# Mutating a nanobody against a PD-(D/E)XK nuclease family transposase

An isoleucine on a target helix, ringed by aromatic side chains from the starting nanobody, marked this site on a PD-(D/E)XK nuclease family transposase.

Target sequence: MKTISLNGKDFSLKYTLRAFFVFETISGYPFQFGKMLDEFLLFYSFLLASNQELFKMEFEEFIELCENDLTLFEQFKEFILDEIKLRSQSAGNDVKKKKVTTRKRKP

Starting nanobody: QVQLQESGGGLVQAGGSLRLSCAASGRTDSLKFMGWFRQAPGKEREFVTAIFRFGGFANYADSVKGRFTISRDNAKNTAYLQMNSLKPEDTAVYYCAGLDSYKPLREEYFSYWGQGTQVTVSS

This is the structural model for those sequences.
């Protein structure tokens, strides 16, 4: 879990399958790296999934914040890399995420 | 809960246009998506389109891509469906639907439904 500040208010980032499912529900397709908009939508989806009713920002407003403070997206990328590294250090578990892609639907 | 009210249906000649509206009232904070399904005579109800309430992300059935456009006005809790280049096979009852969770855009997950509005496209 990580805390990130948006407009002086603190929000959580939690590495969950639900965050990737939120992305897929909004976009209509599973996440893959490579498209700039999709990477920002993933960041937004993590905020939605991690903060429930506390985070209610419109996507266009969120993009404007990210344009005005480039450290926000860098903090998200760092969070993702740190979480991937931490999960790799749990060594011996082949069930860990393979890539930043969607998994099967939750039961 | 949430109430959905459709308007804008009617009779139009092939190649024409119609605009549907769907106004949401009640506990609208819970809605993540608003959209339309349609049911032609003798057929199962099918997905047409839906829009994410907090962004301009829309999904369309292949049969309507390029001809139909969904939009929203969050200040009015209203979704709009612009239907252009209408064909006789677009004839159906169009139902506004609301989804209050992050689930696939399939009929069984939509919790709220309007009463339906008839769209008839004559050849």
């Amino acid at each position: 879990m990580k805390t990130i500040s948006l407009n002086g208010k603190d929000f959580s980032l939690k590495y969950t399958l639900r965050a990737f499912f939120v992305f897929e529900t909004i976009s209509g397709y599973p996440f893959q790296f490579g498209k700039m908009l999709d990477e920002f939508l993933l960041f937004y989806s993590f905020l939605l999934a991690s903060n429930q009713e506390l985070f209610k920002m419109e996507f266009e407003e969120f993009i404007e914040l990210c344009e005005n403070d480039l450290t926000l997206f860098e903090q998200f990328k760092e969070f993702i890399l740190d979480e991937i590294k931490l999960r790799s250090q749990s060594a011996g578990n082949d069930v860990k995420k393979k890539k930043v892609t969607t998994r099967k639907r939750k039961p | 809960q949430v109430q959905l009210q459709e308007s804008g249906g009617g009779l139009v000649q092939a190649g024409g246009s119609l605009r549907l509206s769907c106004a949401a009232s009640g506990r609208t904070d819970s809605l993540k998506f608003m959209g339309w399904f349609r049911q032609a005579p003798g057929k199962e109800r099918e997905f047409v389109t839906a829009i994410f309430r907090f962004g301009g992300f829309a999904n369309y059935a292949d049969s309507v891509k390029g001809r139909f456009t969904i939009s929203r006005d969050n200040a009015k809790n209203t979704a709009y469906l612009q239907m252009n280049s209408l064909k006789p096979e677009d004839t159906a009852v169009y139902y506004c639907a609301g989804l209050d969770s992050y689930k696939p855009l399939r009929e069984e997950y939509f919790s709220y439904w309007g009463q339906g509005t008839q769209v008839t496209v004559s050849s």

That isoleucine was target I26, and its partners were binder F33, F52, F57 and Y102. Numbering runs sequentially along each chain and follows no antibody scheme. Every structure, gain, loss and tie described here was computed rather than measured. Each variant was made by mutating the baseline, the best nanobody so far, and was compared with it.

1. K32->Y replaced a CDR1 lysine that formed a salt bridge with target E53. The predicted result was parity in affinity, and the baseline stayed. Y32 found no lasting contact, which suggested that the salt bridge was worth little, as is common for charge pairs exposed to water.

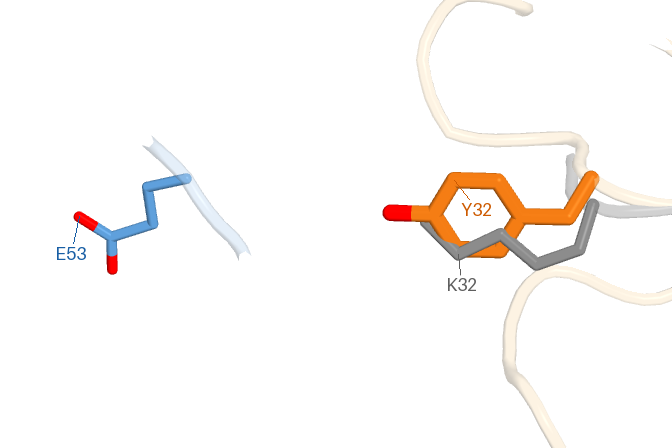
K32->Y beside target E53, with the old side chain gray, the new one orange and the target blue. Each close-up shows one of several predicted models, with close polar atoms joined by dashes; a bond that most other predictions lack is treated as absent in the text.

2. L31->I/F54->M/Y102->F touched every CDR. L31 had no stable contact, F54 hydrogen-bonded through its backbone to target Y44 and F59, and Y102 rested on target V22, T25 and I26. Taken together, the mutations appeared to favor binding in the model, and this became the baseline. I31 stayed free, M54 kept the F59 bond and leaned on target K56, and F102 also reached target L48. Binder N59 gained hydrogen bonds to the backbone of target I26 and G28. Shedding the tyrosine hydroxyl may have suited this largely nonpolar patch, but no mutation was tested alone.

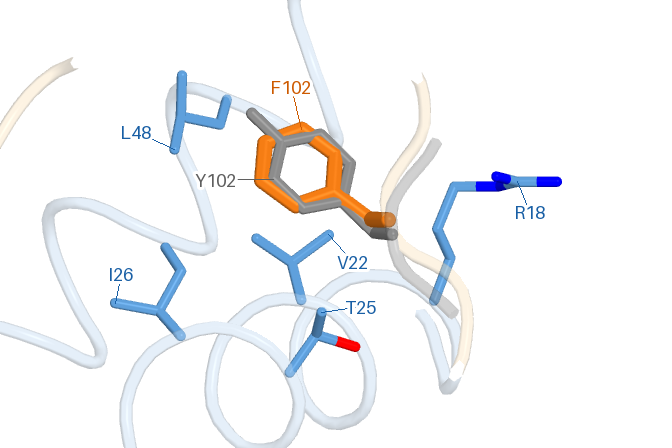
Y102->F among target R18, V22, T25, I26 and L48.

3. F57->W enlarged a CDR2 ring that lay against target I26, L41 and F59. This binder was expected to bind about as avidly as the baseline and was not kept. W57 added target L37, while binder N59 lost its bond to target G28, so the changes may have cancelled.

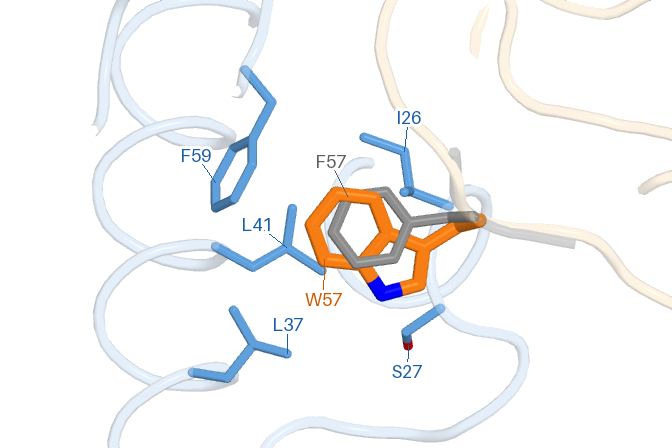
F57->W with target I26, S27, L37, L41 and F59.

4. F33->S/N59->L/F102->L altered the residues around target I26. F33 in CDR1 covered target T25 and I26, N59 in CDR2 bonded to the adjacent backbone, and F102 in CDR3 spanned target V22, T25, I26 and L48. With these applied, predicted binding was greatly reduced. No reliable pose emerged, plausibly because both ring packing and backbone hydrogen bonding had been stripped away.

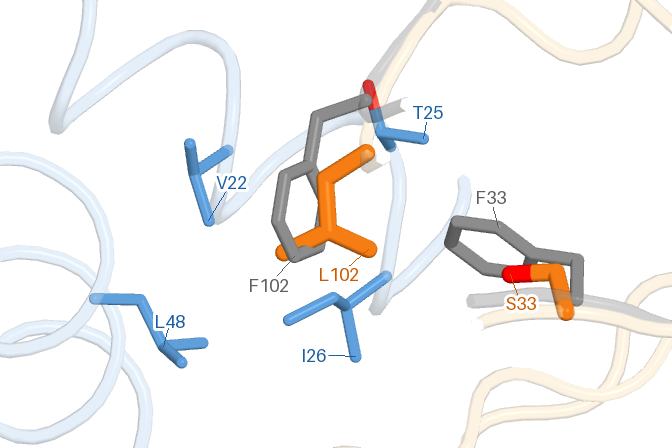
F102->L and F33->S laid onto the earlier pose, near target V22, T25, I26 and L48.

5. F52->A/G55->N/F102->P changed F102 together with CDR2, where F52 sat against target I26 and Y44, and G55 grazed target F59 and E60. When binding was assessed, the variant was predicted to bind far less strongly than the baseline. It could not be placed with confidence. Alanine and proline probably could not fill the space the rings had occupied.

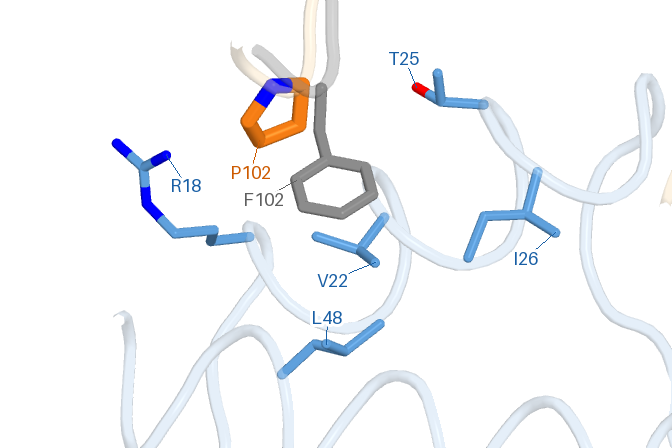
F102->P laid onto the earlier pose, near target R18, V22, T25, I26 and L48.

6. R53->Y/F102->V/L105->Y replaced F102 on its nonpolar patch and two edge residues: R53 in CDR2 brushed target E58, and L105 in CDR3 brushed target T25. The prediction was a large loss of affinity. The binding geometry was uncertain. Valine may have been too short to stand in for the ring, though the new tyrosines could also have contributed.

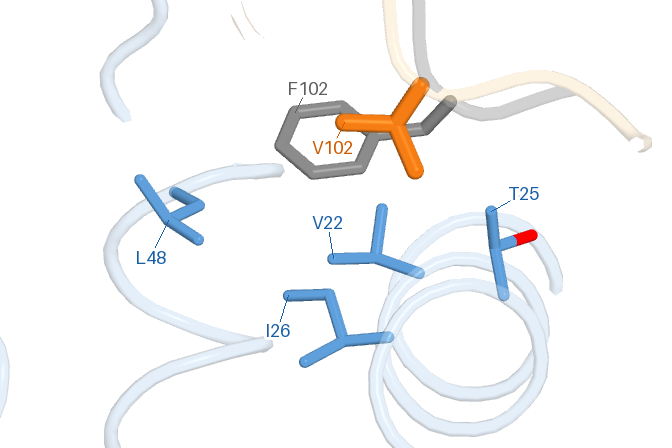
F102->V with target V22, T25, I26 and L48.

7. G55->A added a methyl group to the CDR2 glycine that skimmed target F59 and E60. Taken on its own, it appeared to disfavor binding in the model. Yet A55 settled against target F59, and binder M54 reached target L48, so the contacts did not explain the loss. Glycine allows backbone angles that strain other residues, and the loop may have needed that freedom.

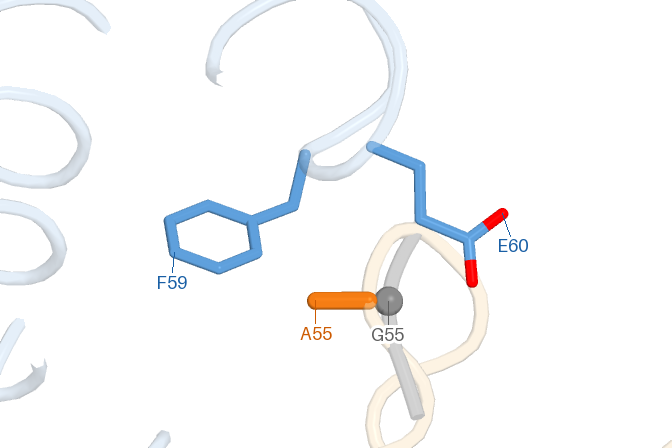
G55->A beside target F59 and E60.

8. F33->M/R53->L/L105->Q exchanged the ring over target T25 and I26, along with the light contacts to target E58 and T25. This binder was expected to bind less avidly than the baseline. M33 only grazed the ring's former partners, and L53 held no contact. Binder Q105 and K103 hydrogen-bonded to target T25, but binder N59 lost its backbone bonds. The new polar contacts apparently did not repay what was lost around target I26.

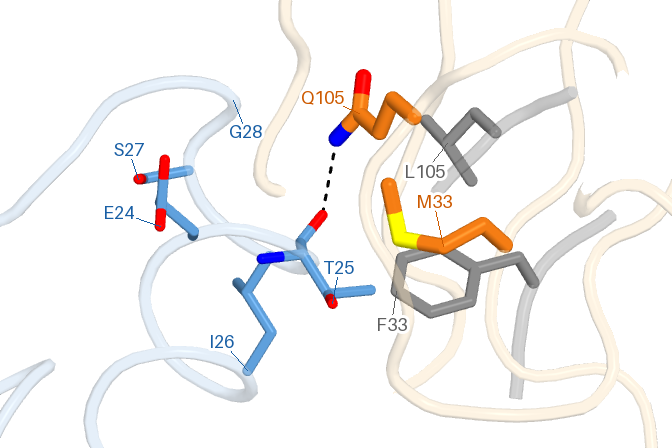
F33->M and L105->Q along target E24 to G28.

9. K32->Y/F57->W/S101->D combined earlier mutations with a new one in CDR3. K32 paired with target E53, F57 lay on target I26, L41 and F59, and S101 had no regular partner. With these applied, predicted binding was enhanced, and the variant became the baseline. D101 formed a salt bridge with target R18, W57 extended to target S27 and L37, and Y32 brushed target K56. Since the other mutations had each been neutral, the salt bridge was the likeliest cause, although S101->D was never tested alone.

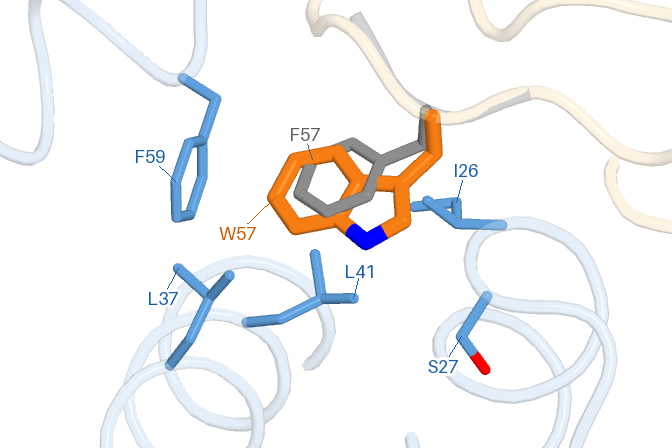
F57->W among target I26, S27, L37, L41 and F59.

10. F52->N/M54->P/W57->F reworked CDR2. F52 and W57 both contacted target I26, while M54 touched target K56 and bonded backbone to backbone with target F59. On assessment, the variant was predicted to bind much less strongly than the baseline. No dependable pose was found. Proline lacks an amide hydrogen and may have disrupted the backbone pairing, while asparagine was probably a poor match for a nonpolar surface.

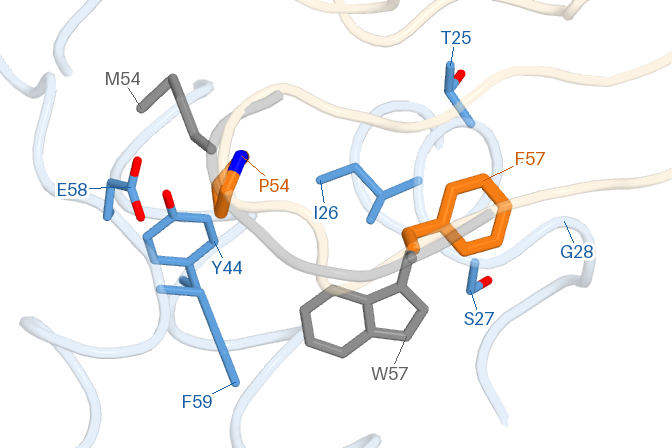
M54->P and W57->F laid onto the earlier pose, near target I26, Y44, E58 and F59.

11. F33->S/F52->A/F102->L removed rings that converged on target I26 and also covered target T25, Y44, V22 and L48. Predicted affinity fell steeply. The model gave no trustworthy placement, presumably because the smaller side chains could no longer enclose the isoleucine.

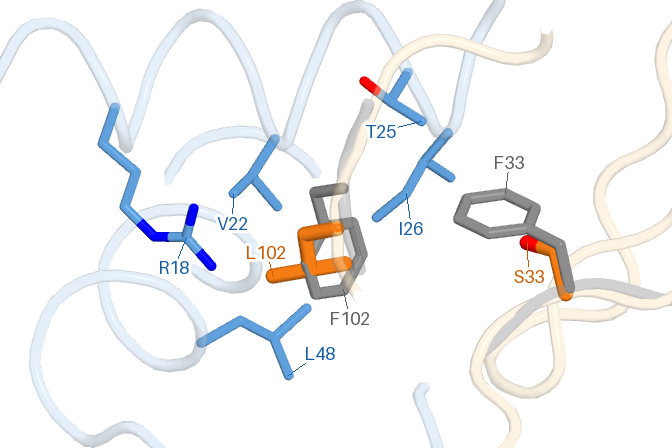
F102->L and F33->S laid onto the earlier pose, near target R18, V22, T25, I26 and L48.

12. F33->S/F52->I/F102->Y changed the same rings around target I26, this time with more bulk at 52 and an aromatic at 102. As a set, the mutations appeared to disfavor modelled binding strongly. The pose was again unresolved. Tyrosine at 102 had been accommodated in the starting design, so suspicion fell mainly on S33 and I52.

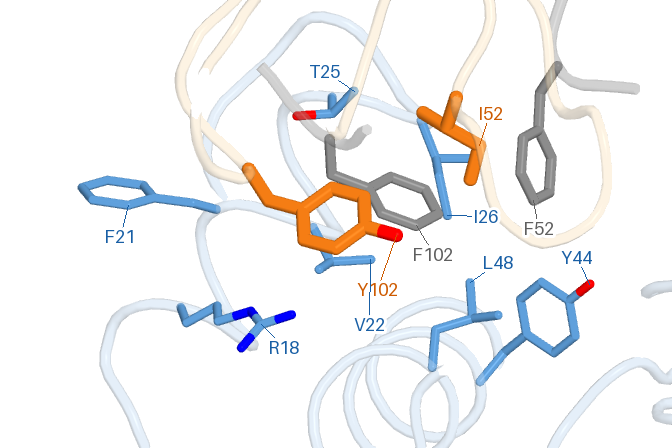
F102->Y and F52->I with target V22, T25, I26, Y44 and L48.

13. L105->I reshaped the CDR3 side chain that lightly touched target T25. This binder was expected to bind about as avidly as the baseline, which stayed in place. I105 sat more firmly on T25, and binder D29 formed a salt bridge with target K56, but these additions brought no evident benefit.

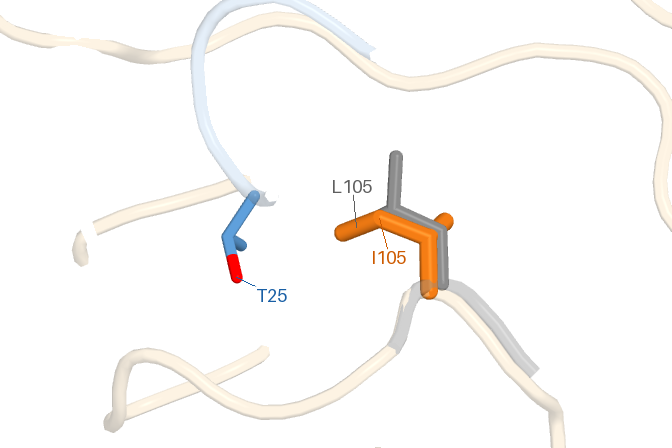
L105->I beside target T25.

14. L105->F put a ring in place of the same leucine at the edge of target T25. With it applied, predicted binding was enhanced, and F105 entered the baseline. The ring lay against T25. Isoleucine had reached that residue without a gain, so the broad, flat face of phenylalanine probably covered it better.

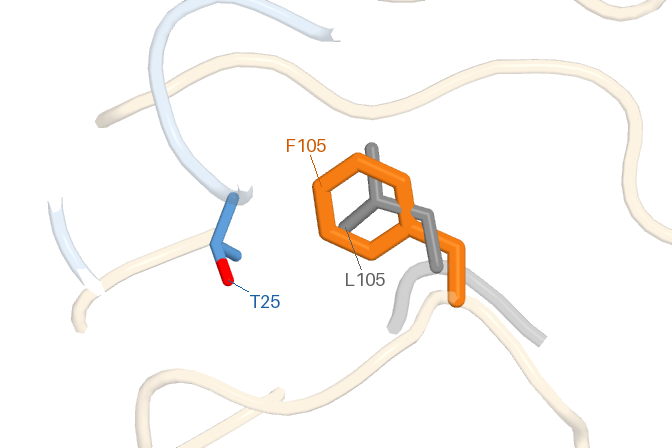
L105->F beside target T25.

15. Y32->N/F33->I/N59->R altered CDR1 and CDR2. Y32 grazed target Q52 and E53, F33 covered target T25 and I26, and N59 bonded to the I26 backbone. Assessed against the baseline, the variant was predicted to bind far less strongly. It had no convincing pose. Branched isoleucine may have fitted poorly in the ring's place, and arginine may have been too long to reproduce the asparagine's bond.

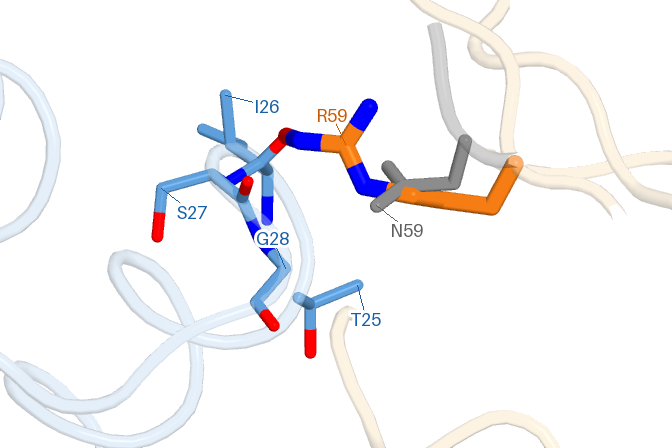
N59->R near target T25, I26, S27 and G28.

16. F52->L/N59->Y/F105->L replaced the ring on target I26 and Y44, the amide bonded to the I26 backbone, and the ring on target T25. The computed result was a large loss of affinity. The pose shifted: L52 kept only I26, Y59 bonded to and leaned on I26, and L105 came away. Binder G55 and W57 gained target E58 and Y44 respectively, but binder F33 left I26 and binder M54 lost its backbone bond to target F59. The new contacts seemed a poor trade for the old anchors.

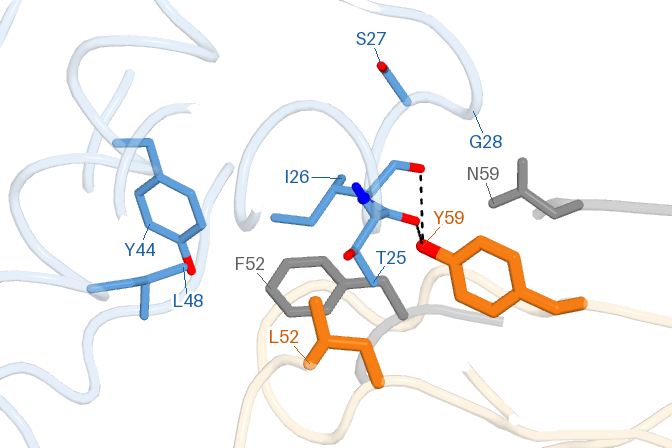
N59->Y and F52->L with target T25 to G28, Y44 and L48.

17. F33->L/N59->T/F102->L put leucines in place of rings on target T25 and I26, and shortened the residue bonded to the I26 backbone. Together, they appeared to disfavor binding heavily in the model. The nanobody adopted a different pose, with L33 on target I84, T59 on target L81, and L102 at target Y15, F20 and F31. Nonpolar character alone was apparently not enough to hold the original site.

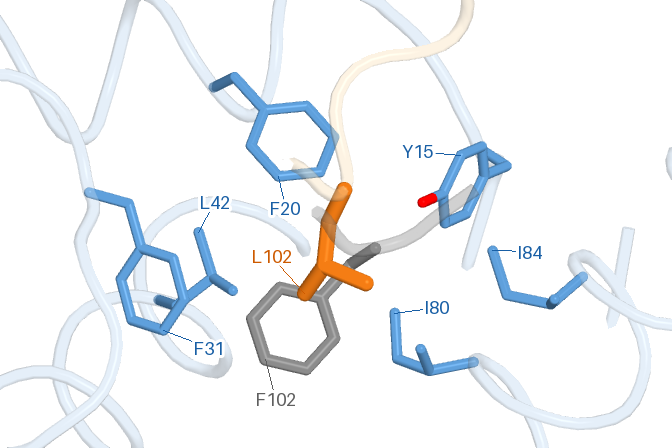
F102->L with the old binder laid onto the new pose, near target Y15, F20, F31 and I84.

18. D29->S/F33->Y/G56->R changed a CDR1 aspartate paired with target K56, the ring over target T25 and I26, and a CDR2 glycine with no settled contact. This binder was expected to bind less avidly than the baseline. S29 bonded to K56 through its backbone, Y33 hydrogen-bonded to T25 and I26, and R56 formed a salt bridge with target E60. However, binder F102 and F105 both lost their packing against T25, perhaps displaced by the new hydroxyl.

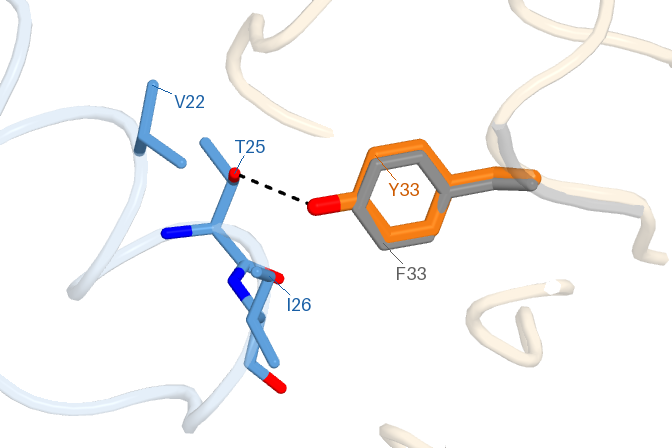
F33->Y with target V22, T25 and I26.

19. F33->V/N59->G/F105->Y shrank two partners of target I26 and added a hydroxyl to the ring on target T25. With these applied, predicted binding was sharply reduced. Y105 stayed on T25 and bonded to its backbone, but V33 and G59 made no lasting contact, which probably accounted for the loss.

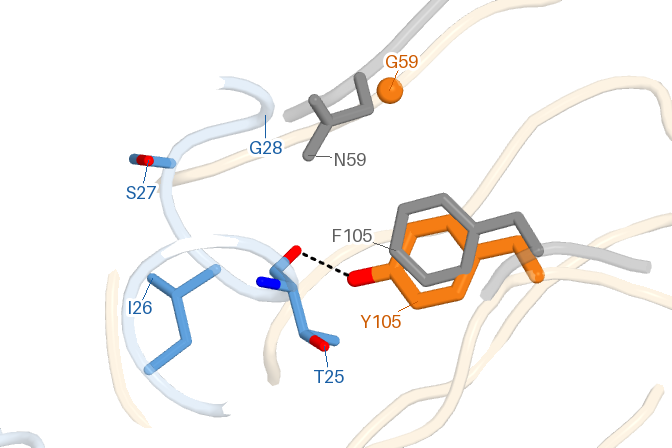
N59->G and F105->Y near target T25, I26, S27 and G28.

The best design overall was variant 14, which carried L31->I/K32->Y/F54->M/F57->W/S101->D/Y102->F/L105->F. It was predicted to bind far better than the starting nanobody, with a confidently modelled interface.

Final nanobody: QVQLQESGGGLVQAGGSLRLSCAASGRTDSIYFMGWFRQAPGKEREFVTAIFRMGGWANYADSVKGRFTISRDNAKNTAYLQMNSLKPEDTAVYYCAGLDDFKPFREEYFSYWGQGTQVTVSS

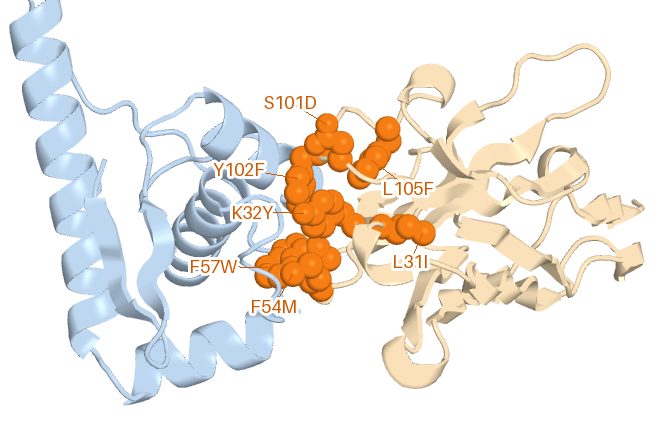
The whole final complex, with the target pale blue, the binder pale orange and the side chains that differ from the start as orange spheres.

Above all, the predictions favored an aromatic enclosure of target T25 and I26. That meant phenylalanine at binder positions 33, 52, 102 and 105, and tryptophan or phenylalanine at 57, reaching toward target L41 and F59. Around this core they favored well-placed polar contacts: binder N59 to the backbone of target I26, the backbone of binder M54 to that of target F59, and probably binder D101 to target R18. Binder R72 and N74 also met target E58, and binder D29 met target K56, though their individual worth was not tested.

The predictions disfavored variants that swapped the rings at 33, 52 or 102 for smaller or nonaromatic side chains, replaced N59, or put proline at 54, although all of these came bundled with other mutations. At position 55, even alanine fared worse than glycine. Extra hydrogen bonds and salt bridges did not make up for disturbed packing on target T25 and I26.